# Side-chain swaps in a minibinder against dTDP-fucosamine acetyltransferase

The target was dTDP-fucosamine acetyltransferase from Enterobacteriaceae.

Target sequence: MQAKVPAENTVWLEALQSLGFSLVEGEVDFALSVAKGHDARHGAEIAQLTDIPVLRQLAGEAFAQSRFRAPWYAPDASARFYAQWIENAVRGTFDHQCLVLRAASGAIRGYVSLRELNDTEARIGLLAGRGAGAELMQAAICWAQSRGKTILRVATQLGNTAALKRYIQSGATIDSTAYWLYR

Starting binder sequence: SIRIIVEKEVIIENEDNIKEELKKAIDEMDKVAEELKELFKDHDHFLWPELDLRKDDNGKVKVDFRINVEVD

This is the structural model for those sequences.
């Protein structure tokens, strides 16, 4: 069983721990203003249904150290979870769209999944790609602007200092913090 | 694959009993999760129960339960 609790609420954290929950991971949720301005160019394109097998493999491998890990889950749980997430993004059944960056060979070198939350906000679901982070972030900003959004949200693990630095350097601000606890 | 989602919302009126109220709600969720595991025991499946604690608009404790099941 997985529990998400606001990091500032020590009473709730203590209550869950007394019920046998263990701290597993911290989470930071960011908000980035994507107000109208000059759009930077990017090479990302809409993922195709034929990209799904490759995207499933890439996402399952990239997030191996997720909250779906041992001892609480089977060894393949994380890979199955993230593979299904990126497929749903390509199909638009949970996340609304997946964008891909391709190398000159046509091979996928990065991807980002995106969804609309409400009239003003969009969210990055999954973002991965070696050396592609800035371009994928620009693609996500452009996508949110094209949907009439003013805020782009993204969450990451507290231990992922590279992603934390990326989002802060992009002008994002910390909106909330939480802990994940498992039993 | 088939995806099944079971959701429930619980409002805890008396925060003085937060541990007891959480235990009661979690025990109910554990029972539903075990029933779902039994239902799909002969299929390849992935089940993960989640809960999310937050304040509601009235400052009371809102607990959102979700049991996610994917069956291949």
């Amino acid at each position: 069983m997985q529990a998400k609790v606001p990091a500032e609420n020590t009473v709730w954290l203590e209550a869950l721990q007394s019920l046998g929950f263990s701290l597993v991971e911290g989470e930071v949720d960011f908000a980035l203003s994507v107000a109208k301005g000059h759009d930077a160019r990017h090479g990302a394109e809409i993922a195709q249904l034929t990209d799904i097998p490759v995207l499933r493999q890439l996402a399952g491998e990239a997030f191996a150290q997720s909250r779906f890990r041992a001892p609480w889950y089977a060894p393949d749980a994380s890979a199955r979870f993230y593979a299904q997430w990126i497929e749903n993004a390509v199909r638009g059944t949970f996340d609304h769209q997946c964008l891909v960056l391709r190398a000159a060979s046509g091979a996928i070198r990065g991807y980002v999944s995106l969804r609309e939350l409400n009239d003003t906000e969009a969210r990055i679901g999954l973002l991965a790609g070696r050396g592609a982070g800035a371009e994928l972030m620009q693609a996500a900003i452009c996508w949110a602007q094209s949907r009439g959004k003013t805020i782009l949200r993204v969450a990451t693990q507290l231990g992922n200092t590279a992603a934390l630095k990326r989002y802060i350097q992009s002008g994002a601000t910390i909106d909330s913090t939480a802990y994940w606890l498992y039993r | 694959s088939i995806r099944i989602i079971v959701e429930k919302e619980v409002i805890i009126e008396n925060e003085d009993n937060i541990k007891e109220e959480l235990k009661k709600a979690i025990d109910e969720m554990d029972k539903v999760a075990e029933e779902l595991k039994e239902l799909f025991k002969d299929h390849d499946h992935f089940l993960w129960p989640e809960l999310d604690l937050r304040k509601d608009d009235n400052g009371k404790v809102k607990v959102d339960f979700r049991i996610n099941v994917e069956v291949d």

All structures and effects on binding were computed, and none was checked by experiment.

## W48F

Swapping W48 for phenylalanine in the binder's second strand gave a predicted loss. The tryptophan had nestled among the target's aromatic F68, Y73 and F81, whereas the smaller ring reached only F81. Nearby, binder F46 lost target F68 and F81, and binder D44 lost its salt bridge to target R80. A new hydrogen bond from binder E50 to target Q2 apparently could not make up for the poorly covered aromatic patch.

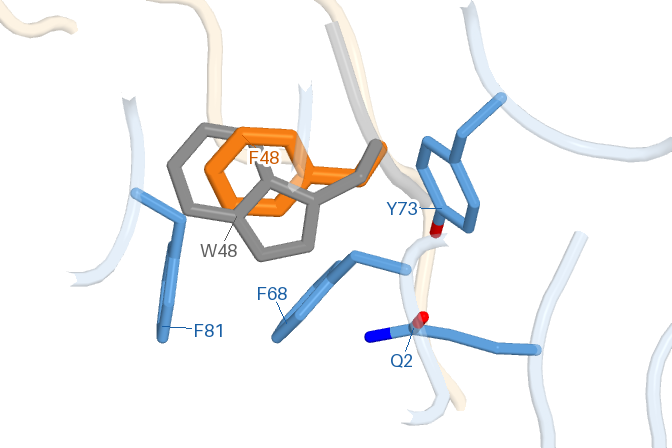
W48F, with the old side chain in gray, the new one in orange, and target Q2, F68, Y73 and F81 in blue. Throughout, dashed lines are the polar contacts of just the one model drawn; the discussion ignores those that don't recur across predictions.

## E15Y, L47K and L51G

The mutant carrying E15Y, L47K and L51G showed a large predicted loss and could not be placed reliably on the target. Binder E15, in a loop, and L47, in the second strand, had only grazed target W12 and Y73, respectively. Binder L51 had rested against target M1 and A3 while its backbone hydrogen-bonded to those of Q2 and K4. Glycine lacks a side chain and tends to loosen strands, making L51G the likeliest cause, though it was not tested alone.

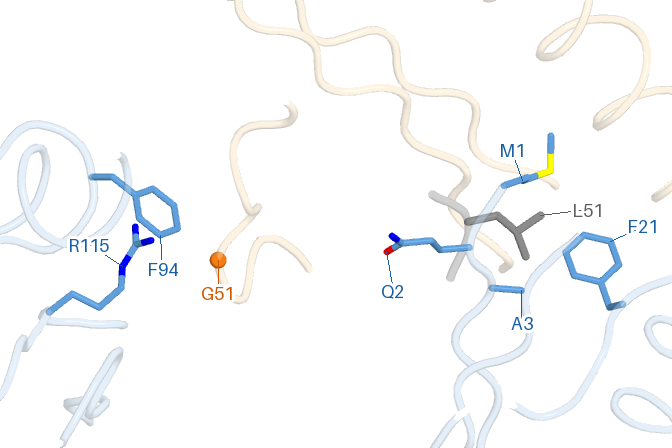
L51G, with the mutant overlaid on the earlier design's pose, near target M1, Q2, A3 and F21.

## R54T and K55R

With R54T and K55R in the second strand, the modelled interaction got stronger, and this mutant became the baseline. Binder position 54 still only brushed target W12, and R55 lay against that ring as the lysine had. Binder L53 gained contact with target L16, while binder I18 drew away from W12. Arginine can stack on tryptophan and threonine suits strands, so either swap might have helped.

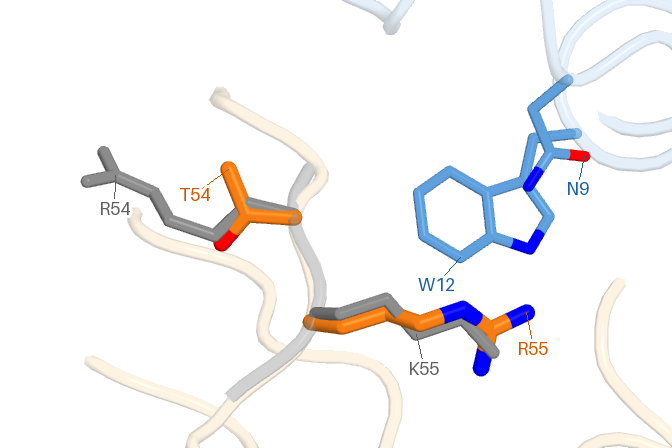
K55R and R54T beside target N9 and W12.

## D44E

D44E left the modelled interaction essentially unchanged and was not kept. The aspartate, in a binder loop, had formed a salt bridge with target R80, while the longer glutamate found no lasting partner. Binder I18 regained its contact with target W12. The bridge may have been worth little, as is common for ion pairs exposed to water.

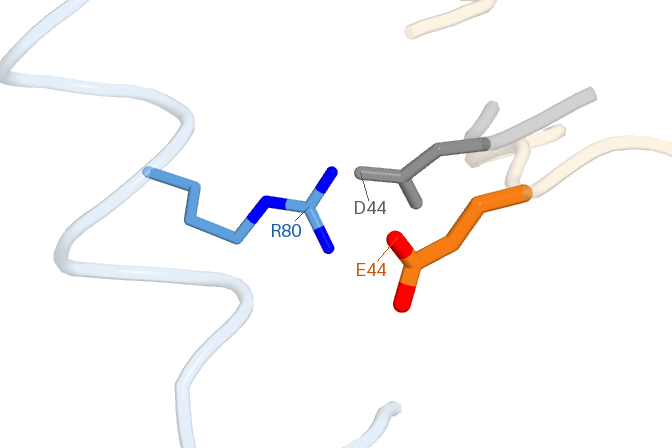
D44E next to target R80.

## E15R and E70F

A predicted loss followed from combining E15R with E70F. Binder E15 had accepted a hydrogen bond from target W12, a role that an arginine side chain cannot fill. In the third strand, F70 kept the glutamate's contact with target Q84 and added F81. Other contacts appeared as well, but binder L22 and L53 both separated from target L16. The losses around W12 and L16 plausibly outweighed the additions.

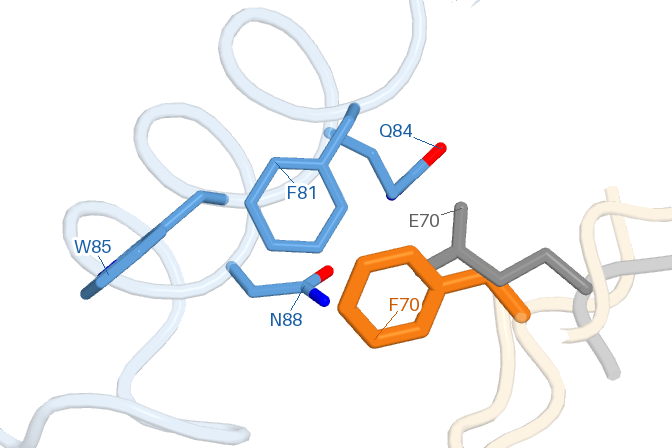
E70F among target F81, Q84, W85 and N88.

## R3H, L51K and E70S

The modelled interaction became far weaker with R3H, L51K and E70S, and no dependable binding arrangement emerged. Binder R3, in the first strand, had been marginal to the interface, and E70 had leaned on target Q84. Suspicion again fell on position 51, where lysine brought a charge to the nonpolar surface of target M1 and A3, although the other swaps may have contributed.

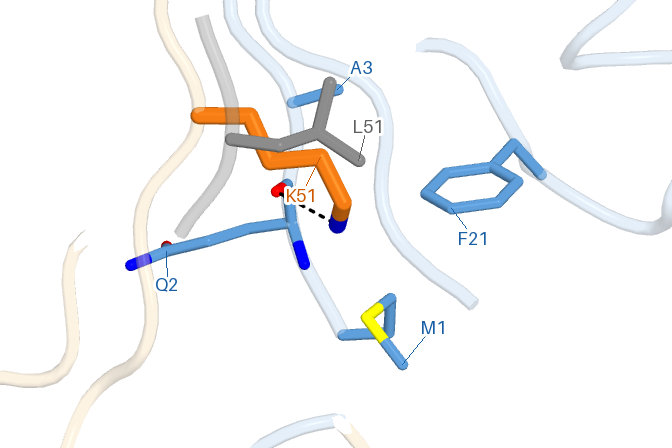
L51K with target M1, Q2, A3 and F21.

## W48V and E70T

Pairing W48V with E70T weakened the modelled interaction. Valine met only target Q2, abandoning F68, Y73 and F81, and threonine let go of target Q84. The salt bridge between binder E50 and target R67 also disappeared. The two effects could not be separated, but the result agreed with W48F in suggesting that the aromatic patch needed a broad ring at position 48.

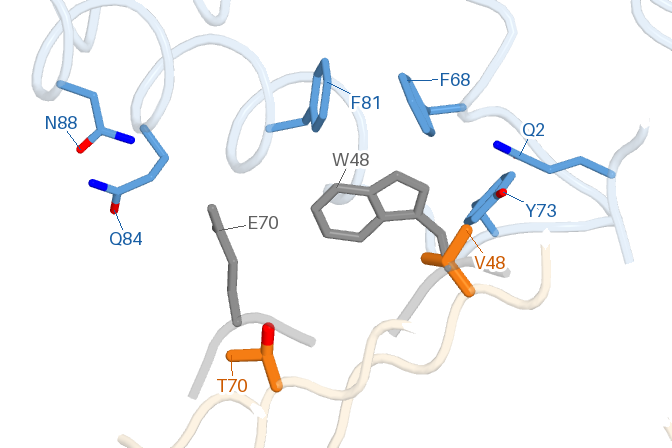
W48V and E70T with target Q2, F68, Y73, F81 and Q84.

## L51M

L51M alone produced a predicted gain and joined the baseline. Methionine preserved the leucine's contacts with target M1 and A3, along with the backbone hydrogen bonds to Q2 and K4. Elsewhere, binder D27 formed a salt bridge with target R183, while binder I26 and L53 parted from target M1 and L16, respectively. A flexible, unbranched nonpolar chain may have fitted more comfortably, though its unchanged partners offered no direct explanation.

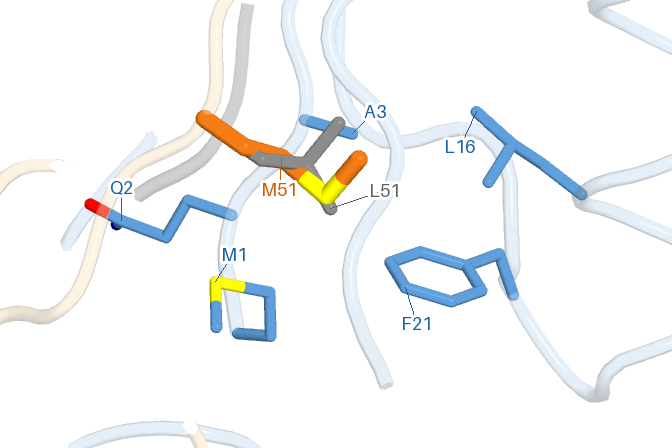
L51M amid target M1, Q2, A3, L16 and F21.

## L22I and P49R

Together, L22I and P49R led to a predicted loss. In the binder's helix, residue 22 shifted from target L16 to L19. In the second strand, R49 retained the proline's contact with target M1 and its backbone bond to Q2. Despite some new contacts, binder E15 lost its hydrogen bond to target W12, and binder D27 its bridge to target R183. The branched isoleucine might have disturbed the helix, or the arginine might have repelled R183.

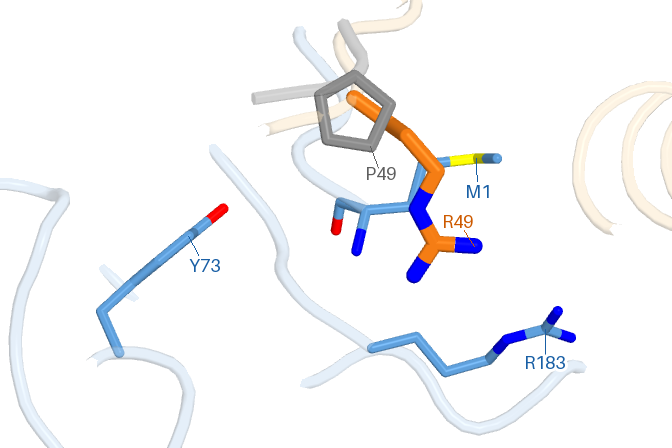
P49R near target M1, Y73 and R183.

## L53W and E70Q

Introducing L53W and E70Q caused a large predicted loss, leaving the binder's position uncertain. Binder L53 had both paired its backbone with target K4 and set its side chain against target W12. Tryptophan was probably too bulky for that junction. E70Q, which altered the residue facing target Q84, was the milder chemical change, but its share remained unknown.

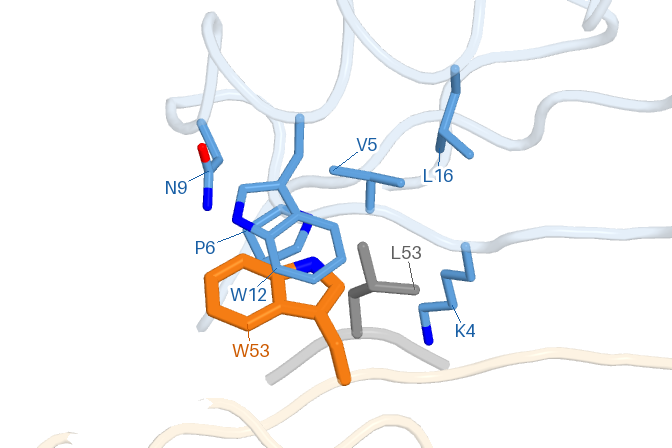
L53W among target K4, V5, P6, N9, W12 and L16.

## P49S

P49S brought neither a predicted gain nor a loss, so proline stayed. Serine made the same contact with target M1 and the same backbone bond to Q2, suggesting that the proline ring was dispensable. The bridge from binder D27 to target R183 vanished at no evident cost, which argued against it as the main source of the predicted gain from L51M.

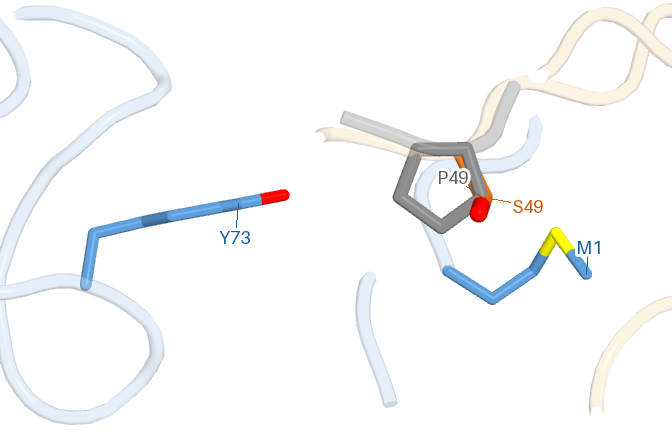
P49S beside target M1 and Y73.

## F46M and V61L

The modelled interaction held about level with F46M and V61L, and neither was retained. In the second strand, binder F46 had touched target F68, Y73, A77, R80 and F81, and methionine gave up Y73 and R80. In the third strand, L61 met target W12 as valine had, while binder M51 additionally reached target L16 and F21. Position 46 thus seemed not to require an aromatic ring.

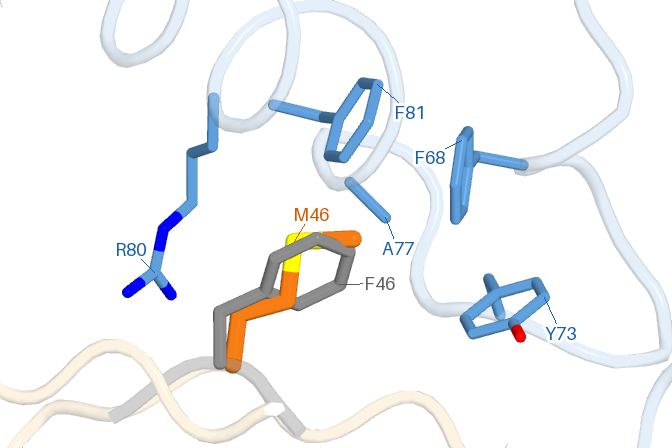
F46M with target F68, Y73, A77, R80 and F81.

## R3Q, P49D and D52V

Combining R3Q, P49D and D52V made no clear difference to the modelled interaction, and the baseline stood. Binder residue 3 lost its faint contacts with target N88 and F94. Binder D49 kept the proline's interactions and added a hydrogen bond to the backbone of target M1, and binder V52 settled against target K4. The bridge from binder D27 to target R183 was absent again. Added contacts did not guarantee a predicted gain.

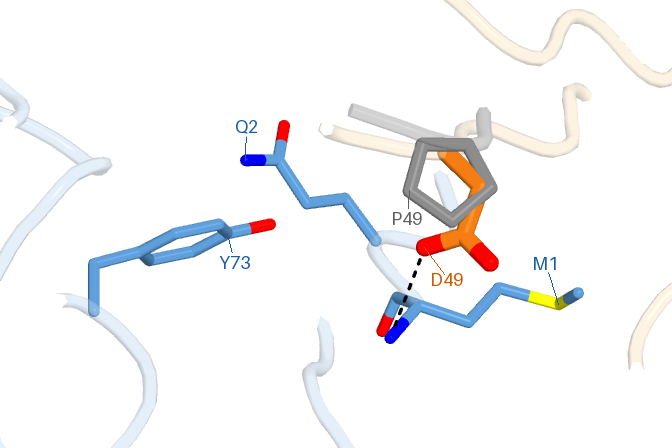
P49D alongside target M1, Q2 and Y73.

## I18H and K19Q

The helix swaps I18H and K19Q made the modelled interaction much weaker. Binder I18 had skimmed target V11, W12 and A15, whereas histidine pressed against V11. Binder K19 had lain along target S18 and L19, whereas glutamine met A15. The hydrogen bond from binder E15 to target W12 was also lost. This largely nonpolar target helix may have preferred isoleucine and the long hydrocarbon stem of lysine, but the contacts did not fully explain the size of the effect.

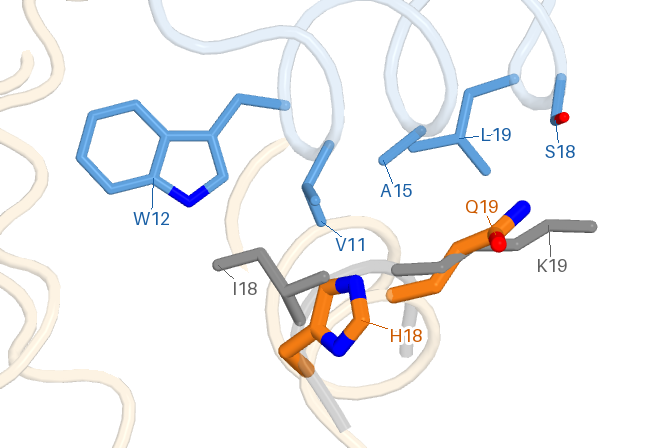
K19Q and I18H facing target V11, W12, A15, S18 and L19.

## F46A, N68Q and E70L

The mutant with F46A, N68Q and E70L yielded a predicted gain and became the baseline. Alanine surrendered nearly all the phenylalanine's contacts, but binder W48 extended its reach to target A77 and R80, and binder E50 met target W180. In the third strand, Q68 lightly touched target F81, where asparagine had lacked a stable partner, and L70 maintained contact with target Q84. Trimming residue 46 may have let the tryptophan seat more fully, although no swap was isolated.

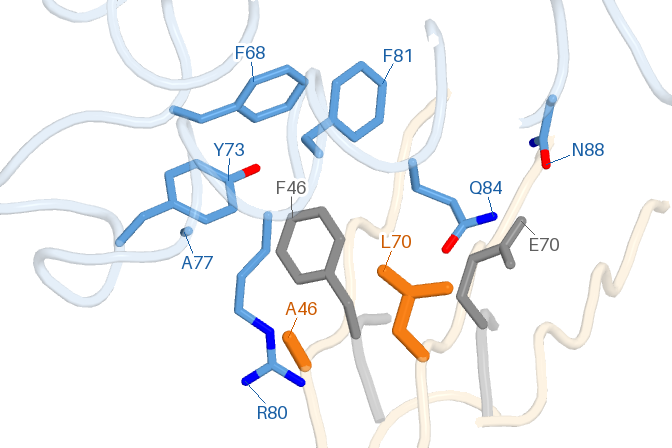
F46A and E70L with target F68, Y73, A77, R80, F81 and Q84.

## T54R and D72Y

T54R and D72Y resulted in a predicted loss and were discarded. The restored arginine at binder position 54 made only glancing contact with target W12, like the threonine. At the binder's end, Y72 lay against target R80 but could not replace the aspartate's salt bridge, and binder W48 withdrew from target A77 and R80. The missing charge pair or the less engaged tryptophan may have been responsible.

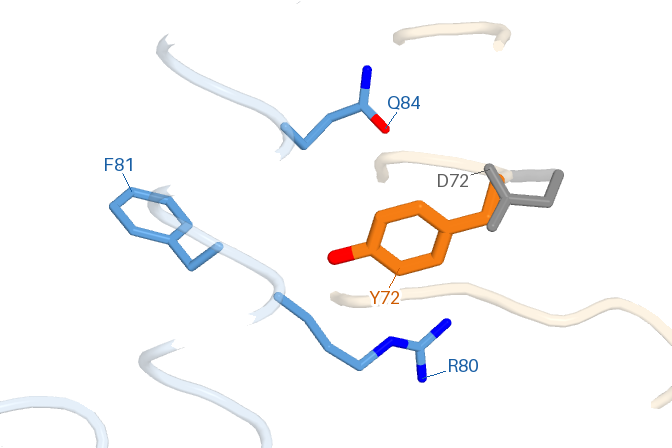
D72Y, with the old binder overlaid on the new pose, near target R80, F81 and Q84.

## The final design and the target's preferences

The best design carried F46A, L51M, R54T, K55R, N68Q and E70L. It showed a large predicted gain over the start, with a confidently modelled interface.

Final binder sequence: SIRIIVEKEVIIENEDNIKEELKKAIDEMDKVAEELKELFKDHDHALWPEMDLTRDDNGKVKVDFRIQVLVD

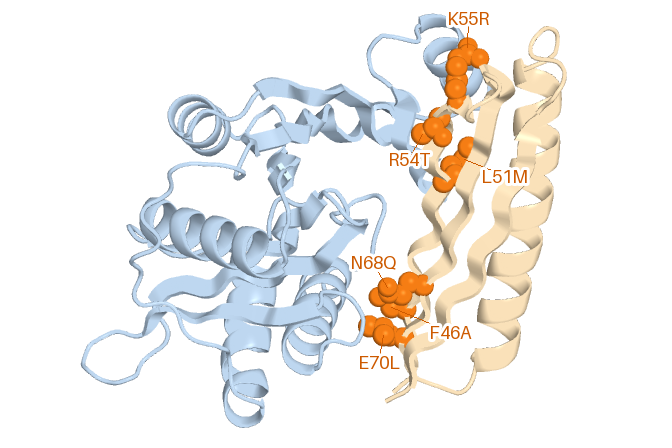
The whole final complex, with the target in pale blue, the binder in pale orange and side chains differing from the start as orange spheres.

The predictions favored a binder strand paired with target Q2 and K4 through the backbones of positions 49, 51 and 53. Position 51 did best with methionine, ahead of leucine, while mutants containing glycine or lysine there, or tryptophan in place of L53, suffered large predicted losses. Position 49 accommodated proline, serine or aspartate, but the mutant with arginine fared worse.

At the target's aromatic patch of F68, Y73 and F81, the models preferred binder W48 to smaller residues. Alanine at 46 was favored in company with Q68 and L70. Along the target helix bearing W12, L16 and L19, they favored keeping binder E15 as a hydrogen-bond acceptor, retaining I18, K19 and L22, and adopting T54 with R55. Near target R80, the salt bridge from binder D44 appeared expendable, whereas D72 seemed worth keeping.

Many of these preferences came from combined swaps and remained tentative. The best supported, each tested by a single swap, were a broad tryptophan ring at position 48 and a flexible, nonpolar methionine at position 51.